Client: The target is the transcriptional regulator TetR C-terminal Firmicutes type domain-containing protein from Bacillales.

Target sequence: MYYRKNKLRTMNETVCEMEWKPATKICFEYLESHYLFFSTMLANKGAPYFRNRFLEYQMEAFKKELRKTDKKHSEVSEEIIVHFVASAYVGVVEWWLTNGMPYPPSVMAEQVGTLFEAIYN

Starting minibinder sequence: MKEKLIKQLEEFLRDGPDSMLEKVRKMVRRSGSESSERVYRFVKQMRDIIVKAAKDEYDELVQ

Folding the sequences together gives this model.
């Protein structure tokens, strides 16, 4: 909990702050290691049921992470932020896989992780 | 083809999900930090999402 004028993160929350770049790197490396499977399942022409379920469950995960931040006082509703982040992430992953992984997982983690840091930090 | 998709799902569900967690468990053991533990829990949730979505698709195809 923060005083409004200080906007200080609690030391417990700050110590436990999500390391988005390492987390994202693990996720992209995993997607790469199963490239054929994920490119098939996430492509618009592949398994649309899988993509919709993946997106739905992603929103739940990103909602939990948002609730661990001080963004409770954001001018933007939690539901809108969660839809935005989850849809953007799934879209970036789909683009990356369907275009033959034009950047290595380390570059994706740096760039996408920076976006996550901007939203969640 | 439906049969090809079913085989891909079966292969993934058999072996794919566990490799993700093994990588993260090694990271946590090496570090032991609270922040690496939080990364582990997030990655585990991401793996669980993938498994759940894959199982949902498989169940839909084989009914």
């Amino acid at each position: 909990m923060y005083y409004r004028k200080n906007k200080l993160r609690t030391m417990n929350e700050t110590v436990c702050e999500m390391e988005w770049k390492p987390a994202t790197k693990i996720c992209f490396e995993y997607l790469e290691s199963h490239y054929l499977f994920f490119s098939t399942m996430l492509a618009n022409k592949g398994a649309p049921y899988f993509r919709n379920r993946f997106l739905e469950y992603q929103m739940e995960a990103f909602k939990k992470e948002l609730r661990k931040t001080d963004k409770k006082h954001s001018e933007v509703s939690e539901e809108i932020i969660v839809h935005f982040v989850a849809s953007a992430y799934v879209g970036v992953v789909e683009w990356w896989l369907t275009n033959g992984m034009p950047y290595p997982p380390s570059v994706m983690a740096e760039q996408v992780g920076t976006l996550f840091e901007a939203i969640y930090n | 083809m439906k049969e090809k998709l079913i085989k891909q799902l079966e292969e993934f569900l058999r072996d794919g999900p566990d490799s993700m967690l093994e990588k993260v468990r090694k990271m946590v053991r090496r570090s032991g930090s609270e922040s690496s533990e939080r990364v582990y829990r997030f990655v585990k949730q991401m793996r669980d999402i993938i498994v759940k979505a894959a199982k949902d698709e498989y169940d839909e195809l084989v009914q």

Consultant: All structures and outcomes here come from computer predictions, not laboratory measurements.

Client: After I to V at position 49 and K to R at position 52, does the binder bind more or less avidly?

Consultant: More avidly, the prediction suggests, so both mutations carry forward. On the binder's second helix, the smaller V49 still nestles against the target's F54, Y57 and Q58. R52 keeps the contact with target Y57 and adds a salt bridge to target E60. Either mutation could explain the gain.

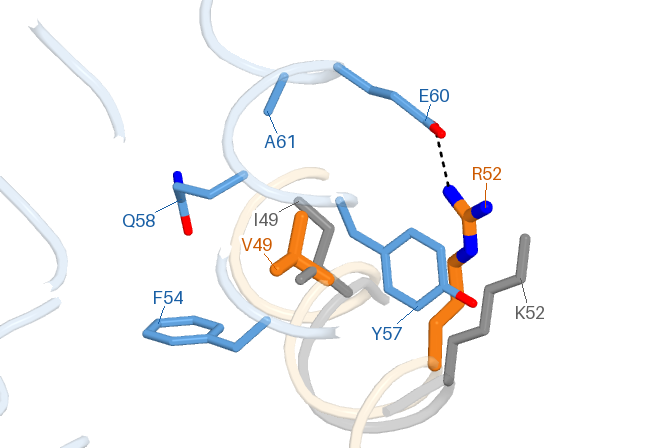
I to V at position 49 and K to R at position 52 near target F54, Y57, Q58 and E60, with old side chains gray, new ones orange and target residues blue. The close-ups each come from a single predicted structure, whose polar contacts are dashed; a bond that most other predictions lack is treated as absent in the text.

Client: If we swap in L to I at position 9 and F to M at position 12, does the binder hold on any differently?

Consultant: Yes, its predicted hold weakens. Both sit on the first helix. I9 keeps the target's F37 and M41, but where F12 meets target Y30, H34, F37 and F38, M12 reaches only Y30 and F37. A ring may suit this aromatic cluster better, though neither mutation is tested alone.

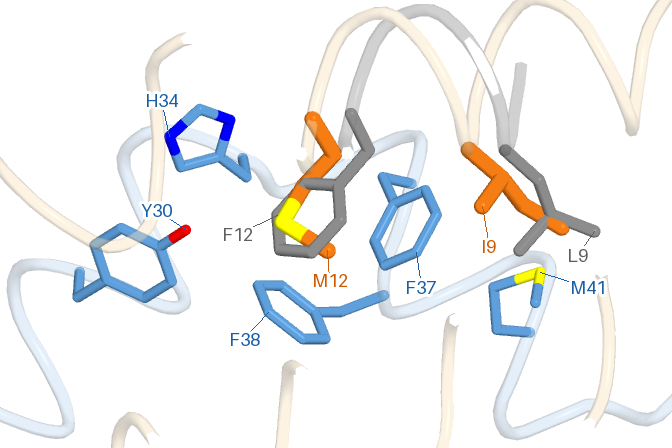
L to I at position 9 and F to M at position 12, near target Y30, H34, F37, F38 and M41.

Client: With G to Q at position 16 and E to S at position 34, does it retain less affinity than the best design so far?

Consultant: No, predicted affinity is about the same. Binder G16's backbone hydrogen bond to target Y30 disappears, as does binder E34's faint touch on target C16. Neither replacement makes a lasting contact, so those interactions look dispensable.

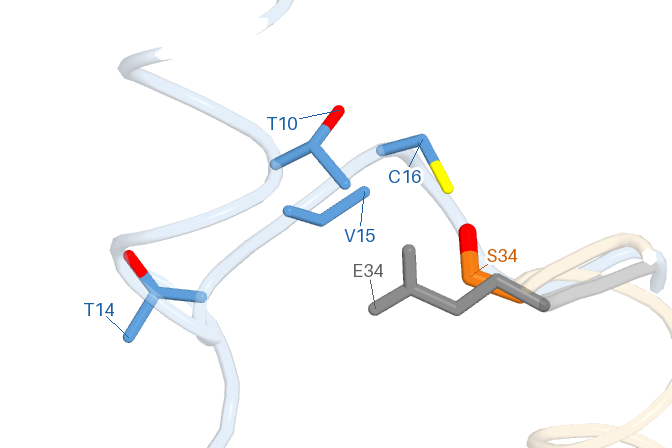
E to S at position 34, near target T14, V15 and C16.

Client: What happens when the binder carries F to M at position 42 and A to L at position 54?

Consultant: Predicted binding stays level. M42 keeps the target's M18, W20 and A23 and adds E19, but loses F62 and E65. L54 rests against target F37, M41 and F50, where alanine hardly reaches. A loss at one site may offset a gain at the other.

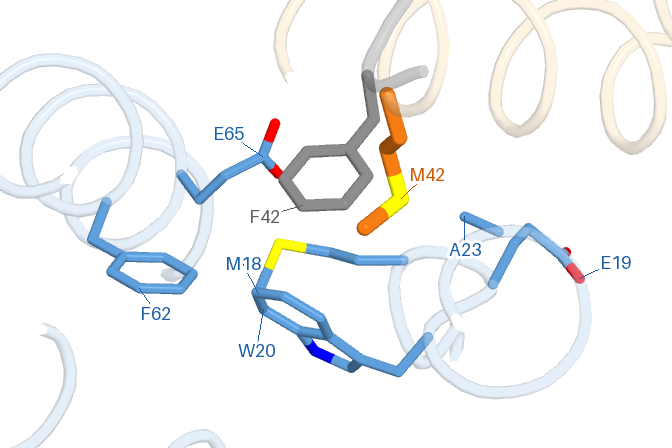
F to M at position 42, near target M18, W20, A23, F62 and E65.

Client: After F to R at position 42 and M to P at position 46, is binding more or less avid?

Consultant: Far less avid, in the model. R42 forms a salt bridge with target E65 but gives up M18 and F62. P46 keeps target C27 and loses Q58 and Y89. A charge in a largely hydrophobic site and a proline within a helix are both plausible causes.

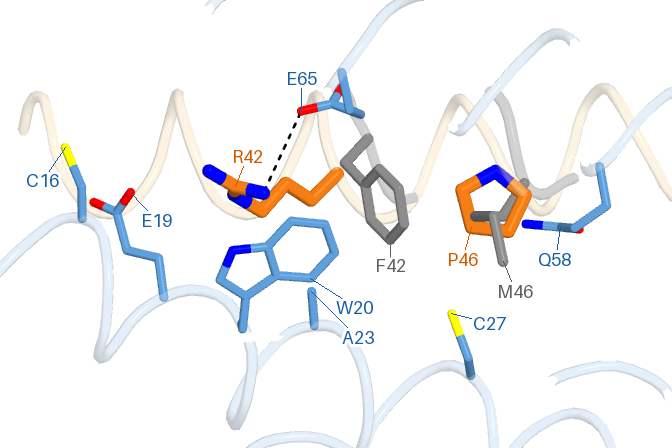
F to R at position 42 and M to P at position 46, near target W20, C27, Q58 and E65.

Client: Does swapping in F to M at position 12 and E to K at position 57 alter its hold?

Consultant: Yes, the predicted hold is much weaker. M12 again covers only part of the target's aromatic cluster, this time H34 and F37. Binder E57 lies against target A47 and Y49 and hydrogen bonds to the backbone of Y49 and F50. K57 trades all that for target M41. Lysine cannot accept hydrogen bonds as glutamate does, which may add to the cost.

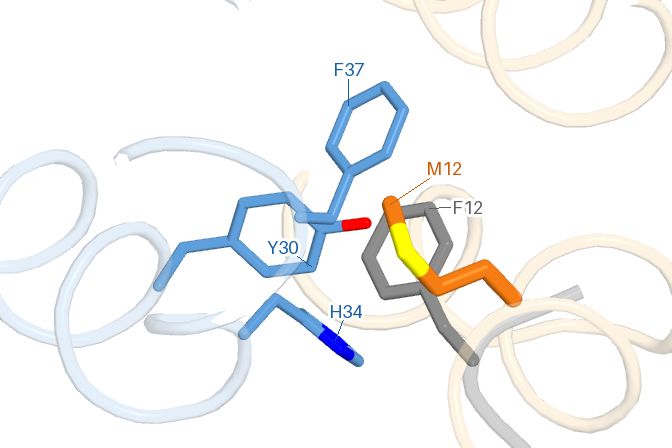
F to M at position 12 near target Y30, H34 and F37, with the old binder laid onto the new pose.

Client: With I to V at position 50 and R to I at position 52, does it retain less affinity?

Consultant: Yes, far less is predicted. V50 keeps target F38 but exchanges Y30 for F54. I52 still touches target Y57 but cannot pair with E60, and binder D56 no longer rests on that tyrosine. Poorer filling of the aromatic groove may matter, but the two mutations' effects cannot be separated.

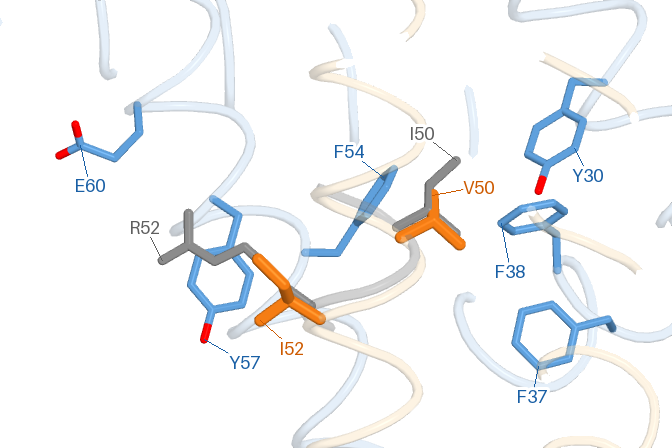
I to V at position 50 and R to I at position 52, near target Y30, F38, F54, Y57 and E60.

Client: What happens with L to M at position 5 and E to K at position 60?

Consultant: Binding is expected to stay level. M5, also hydrophobic, covers the target's M41 and A47 as leucine does. K60 loses a hydrogen bond to target Y49 but still lies against it, so this end of the binder seems to tolerate a charge reversal.

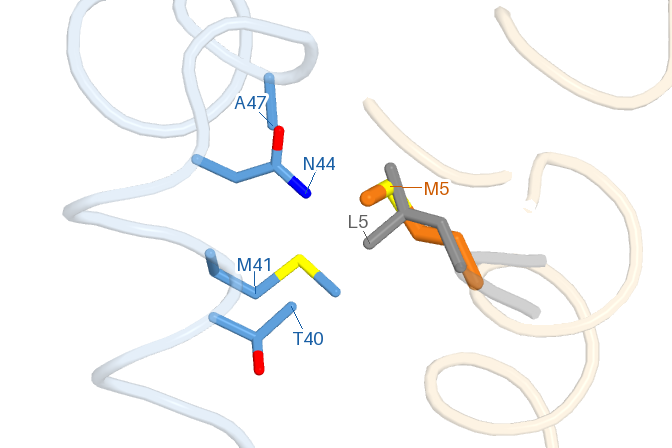
L to M at position 5, near target M41 and A47.

Client: After V to G at position 39 and E to R at position 57, does it bind more or less avidly?

Consultant: Much less avidly, by prediction. G39 only grazes target A23, which valine rests against, and glycine tends to loosen helices. R57 keeps target Y49 but loses A47 and the backbone hydrogen bonds. That makes a second large drop involving a positive charge at binder position 57, though again alongside another mutation.

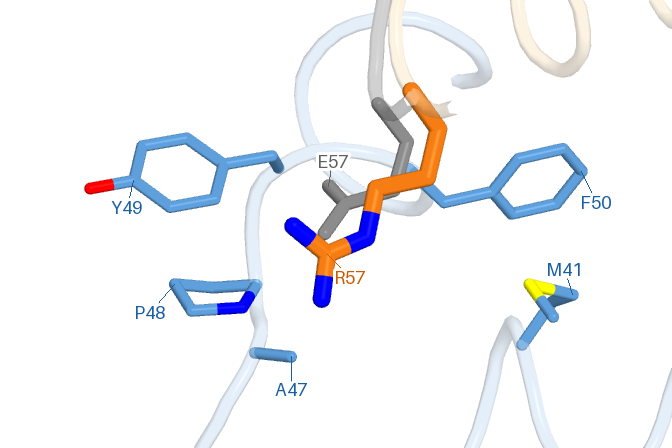
E to R at position 57, near target A47, Y49 and F50.

Client: If we swap in V to I at position 39 alone, is the hold any different?

Consultant: Not really; it is predicted to be much as before. The larger I39 adds target P22 to its contact with A23, while binder R38 loses its links to target C16, M18 and E65. The extra carbon seems to fit without a net benefit.

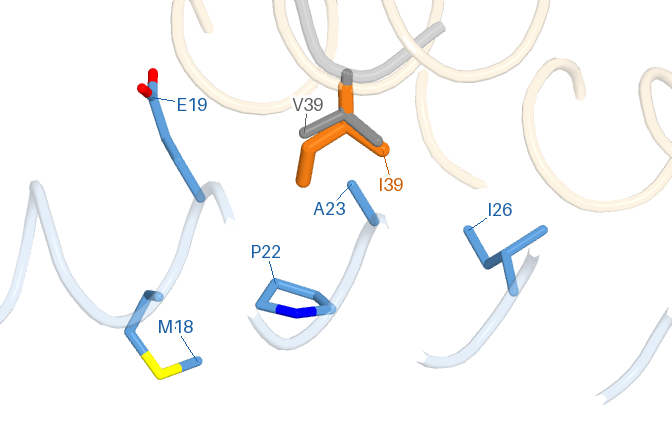
V to I at position 39, near target P22 and A23.

Client: With S to L at position 19 and A to F at position 53, is less affinity retained?

Consultant: Yes, far less is predicted, and the model cannot place the binder reliably. Binder S19 only skims target Y30 and H34, whereas A53 is tucked against target F50, R53 and F54. A ring there may simply not fit, but without a dependable structure that remains an inference.

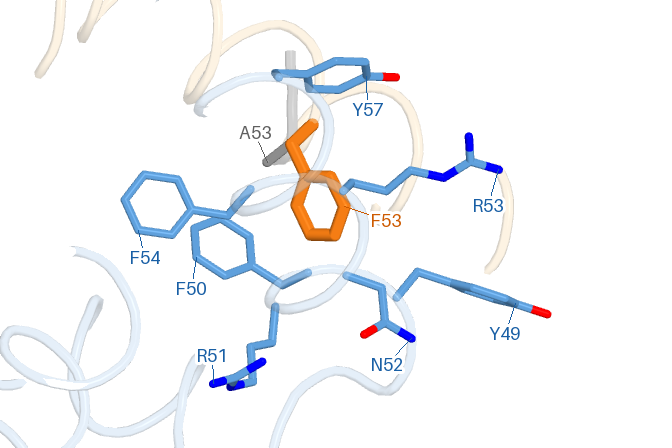
A to F at position 53 near target F50, R53 and F54, with the variant laid onto the earlier design's pose.

Client: What happens when the binder carries R to K at position 52?

Consultant: Computed binding stays level. K52 still lies on target Y57, though the salt bridge to target E60 goes. This design differs from the start only by valine at position 49, which suggests the valine supplies most of the earlier gain. Its contacts, the same as isoleucine's, do not explain why.

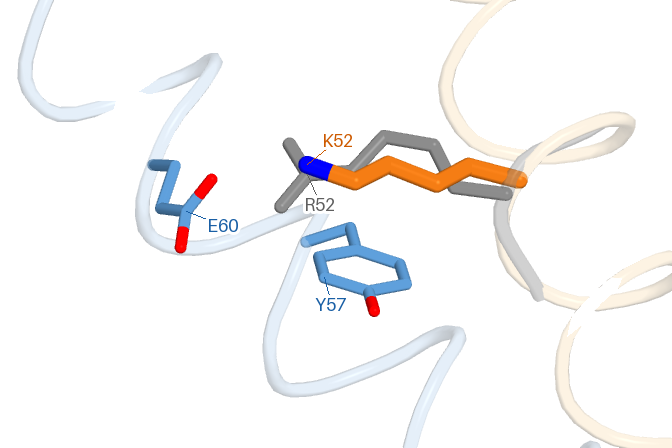
R to K at position 52, near target Y57 and E60.

Client: After E to P at position 34 and E to A at position 60, is binding more or less avid?

Consultant: Apparently neither; the prediction is about unchanged. P34 brushes target C16 as lightly as glutamate does, and A60 touches target Y49 without the hydrogen bond. Neither binder glutamate seems essential.

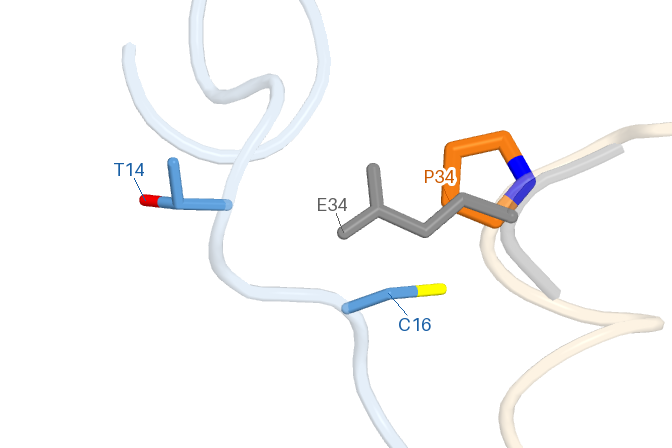
E to P at position 34, near target T14 and C16.

Client: If we swap in F to N at position 12 and A to R at position 54, does its hold change?

Consultant: Yes, it loses much of its predicted hold. Small, polar N12 keeps only F37 from the target's aromatic cluster. R54 brings a charge near target Y30, F37 and F50 while making little contact. Both seem poorly matched to this hydrophobic surface.

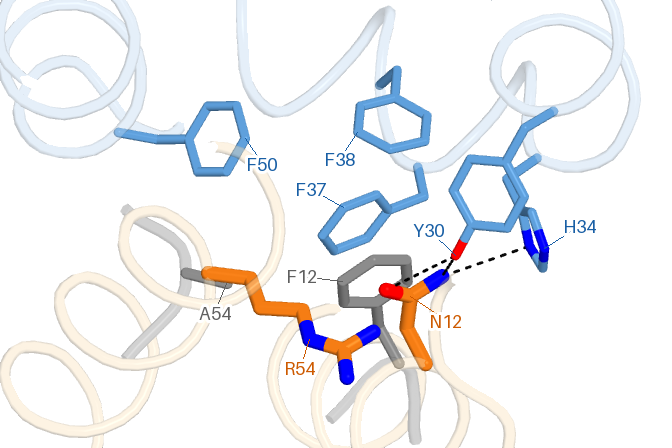
F to N at position 12 and A to R at position 54, near target Y30, H34, F37, F38 and F50.

Client: With V to A at position 24, does it retain less affinity than the best design so far?

Consultant: No, it is predicted to have more, and this mutation carries forward. On the first helix, A24 largely withdraws from target I26, while binder K23 now settles against that residue. Alanine favors helices and may let the surfaces fit more closely, though the contacts alone do not establish that.

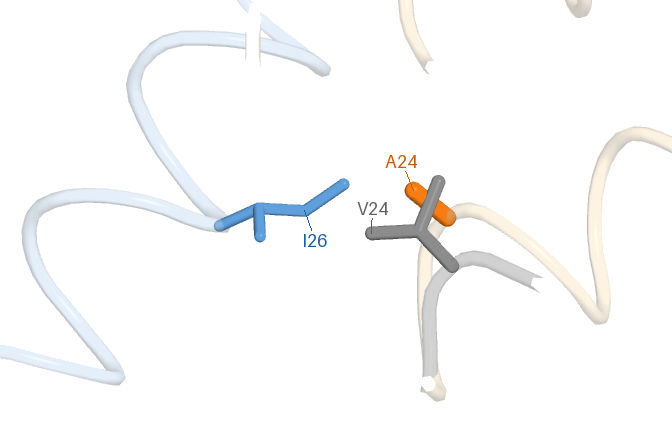
V to A at position 24, near target I26.

Client: What happens with Q to M at position 8 and E to K at position 60?

Consultant: Modelled binding stays level. M8 lies against target L36, F37 and T40, where glutamine makes scant contact, and K60 stays on target Y49. However, binder L5 comes away from target M41 and A47, perhaps cancelling the added hydrophobic contact.

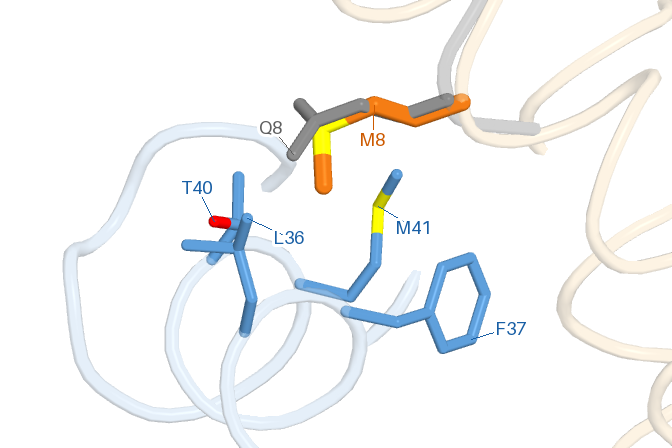
Q to M at position 8, near target L36, F37 and T40.

Client: After V to I at position 39 and E to F at position 57, does it bind more or less avidly?

Consultant: Neither, according to the prediction. I39 again adds target P22. F57 loses the backbone hydrogen bonds but lies against target M41, Y49 and F50, while binder L5 loses its contacts. Aromatic packing may compensate, so those hydrogen bonds look replaceable.

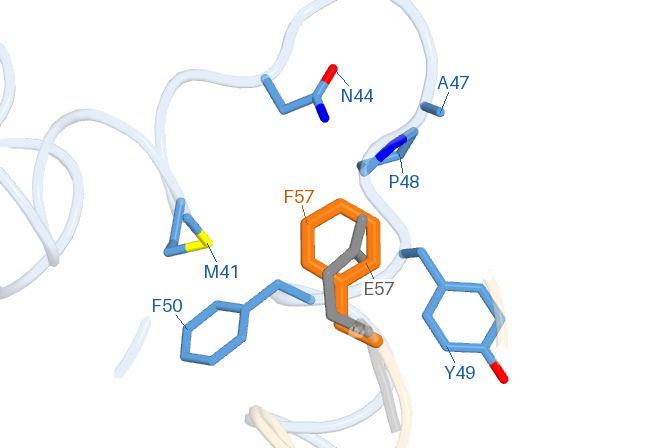
E to F at position 57, near target M41, Y49 and F50.

Client: Which design comes out best overall?

Consultant: The one with V to A at position 24, I to V at position 49 and K to R at position 52. It has a confidently modelled interface and is predicted to bind far better than the start.

Final sequence: MKEKLIKQLEEFLRDGPDSMLEKARKMVRRSGSESSERVYRFVKQMRDVIVRAAKDEYDELVQ

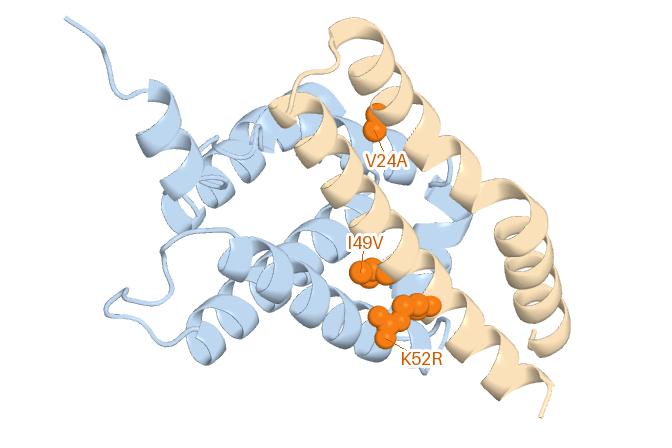
The whole final complex, with the target pale blue, the binder pale orange and the side chains that differ from the start as orange spheres.

Client: So what does this target want from a binder?

Consultant: The predictions favor hydrophobic side chains of well-matched size, although many preferences rest on paired mutations. Binder F12 and I50 cover the aromatic patch around target Y30 and F38. Binder position 42 suits phenylalanine or possibly methionine beside target W20, M46 reaches target C27 and Y89, and position 39 takes valine or isoleucine.

Small residues are favored elsewhere: A24 by target I26, V49 by target F54 and Y57, and A53 by target F50. Binder position 52 accepts arginine or lysine, and position 57 glutamate or phenylalanine. Positions 34 and 60 are forgiving.

The predictions discourage losing the ring at binder position 12, positive charges at 42, 54 or 57, glycine at 39, proline at 46, bulk at 53, and valine at 50 combined with isoleucine at 52.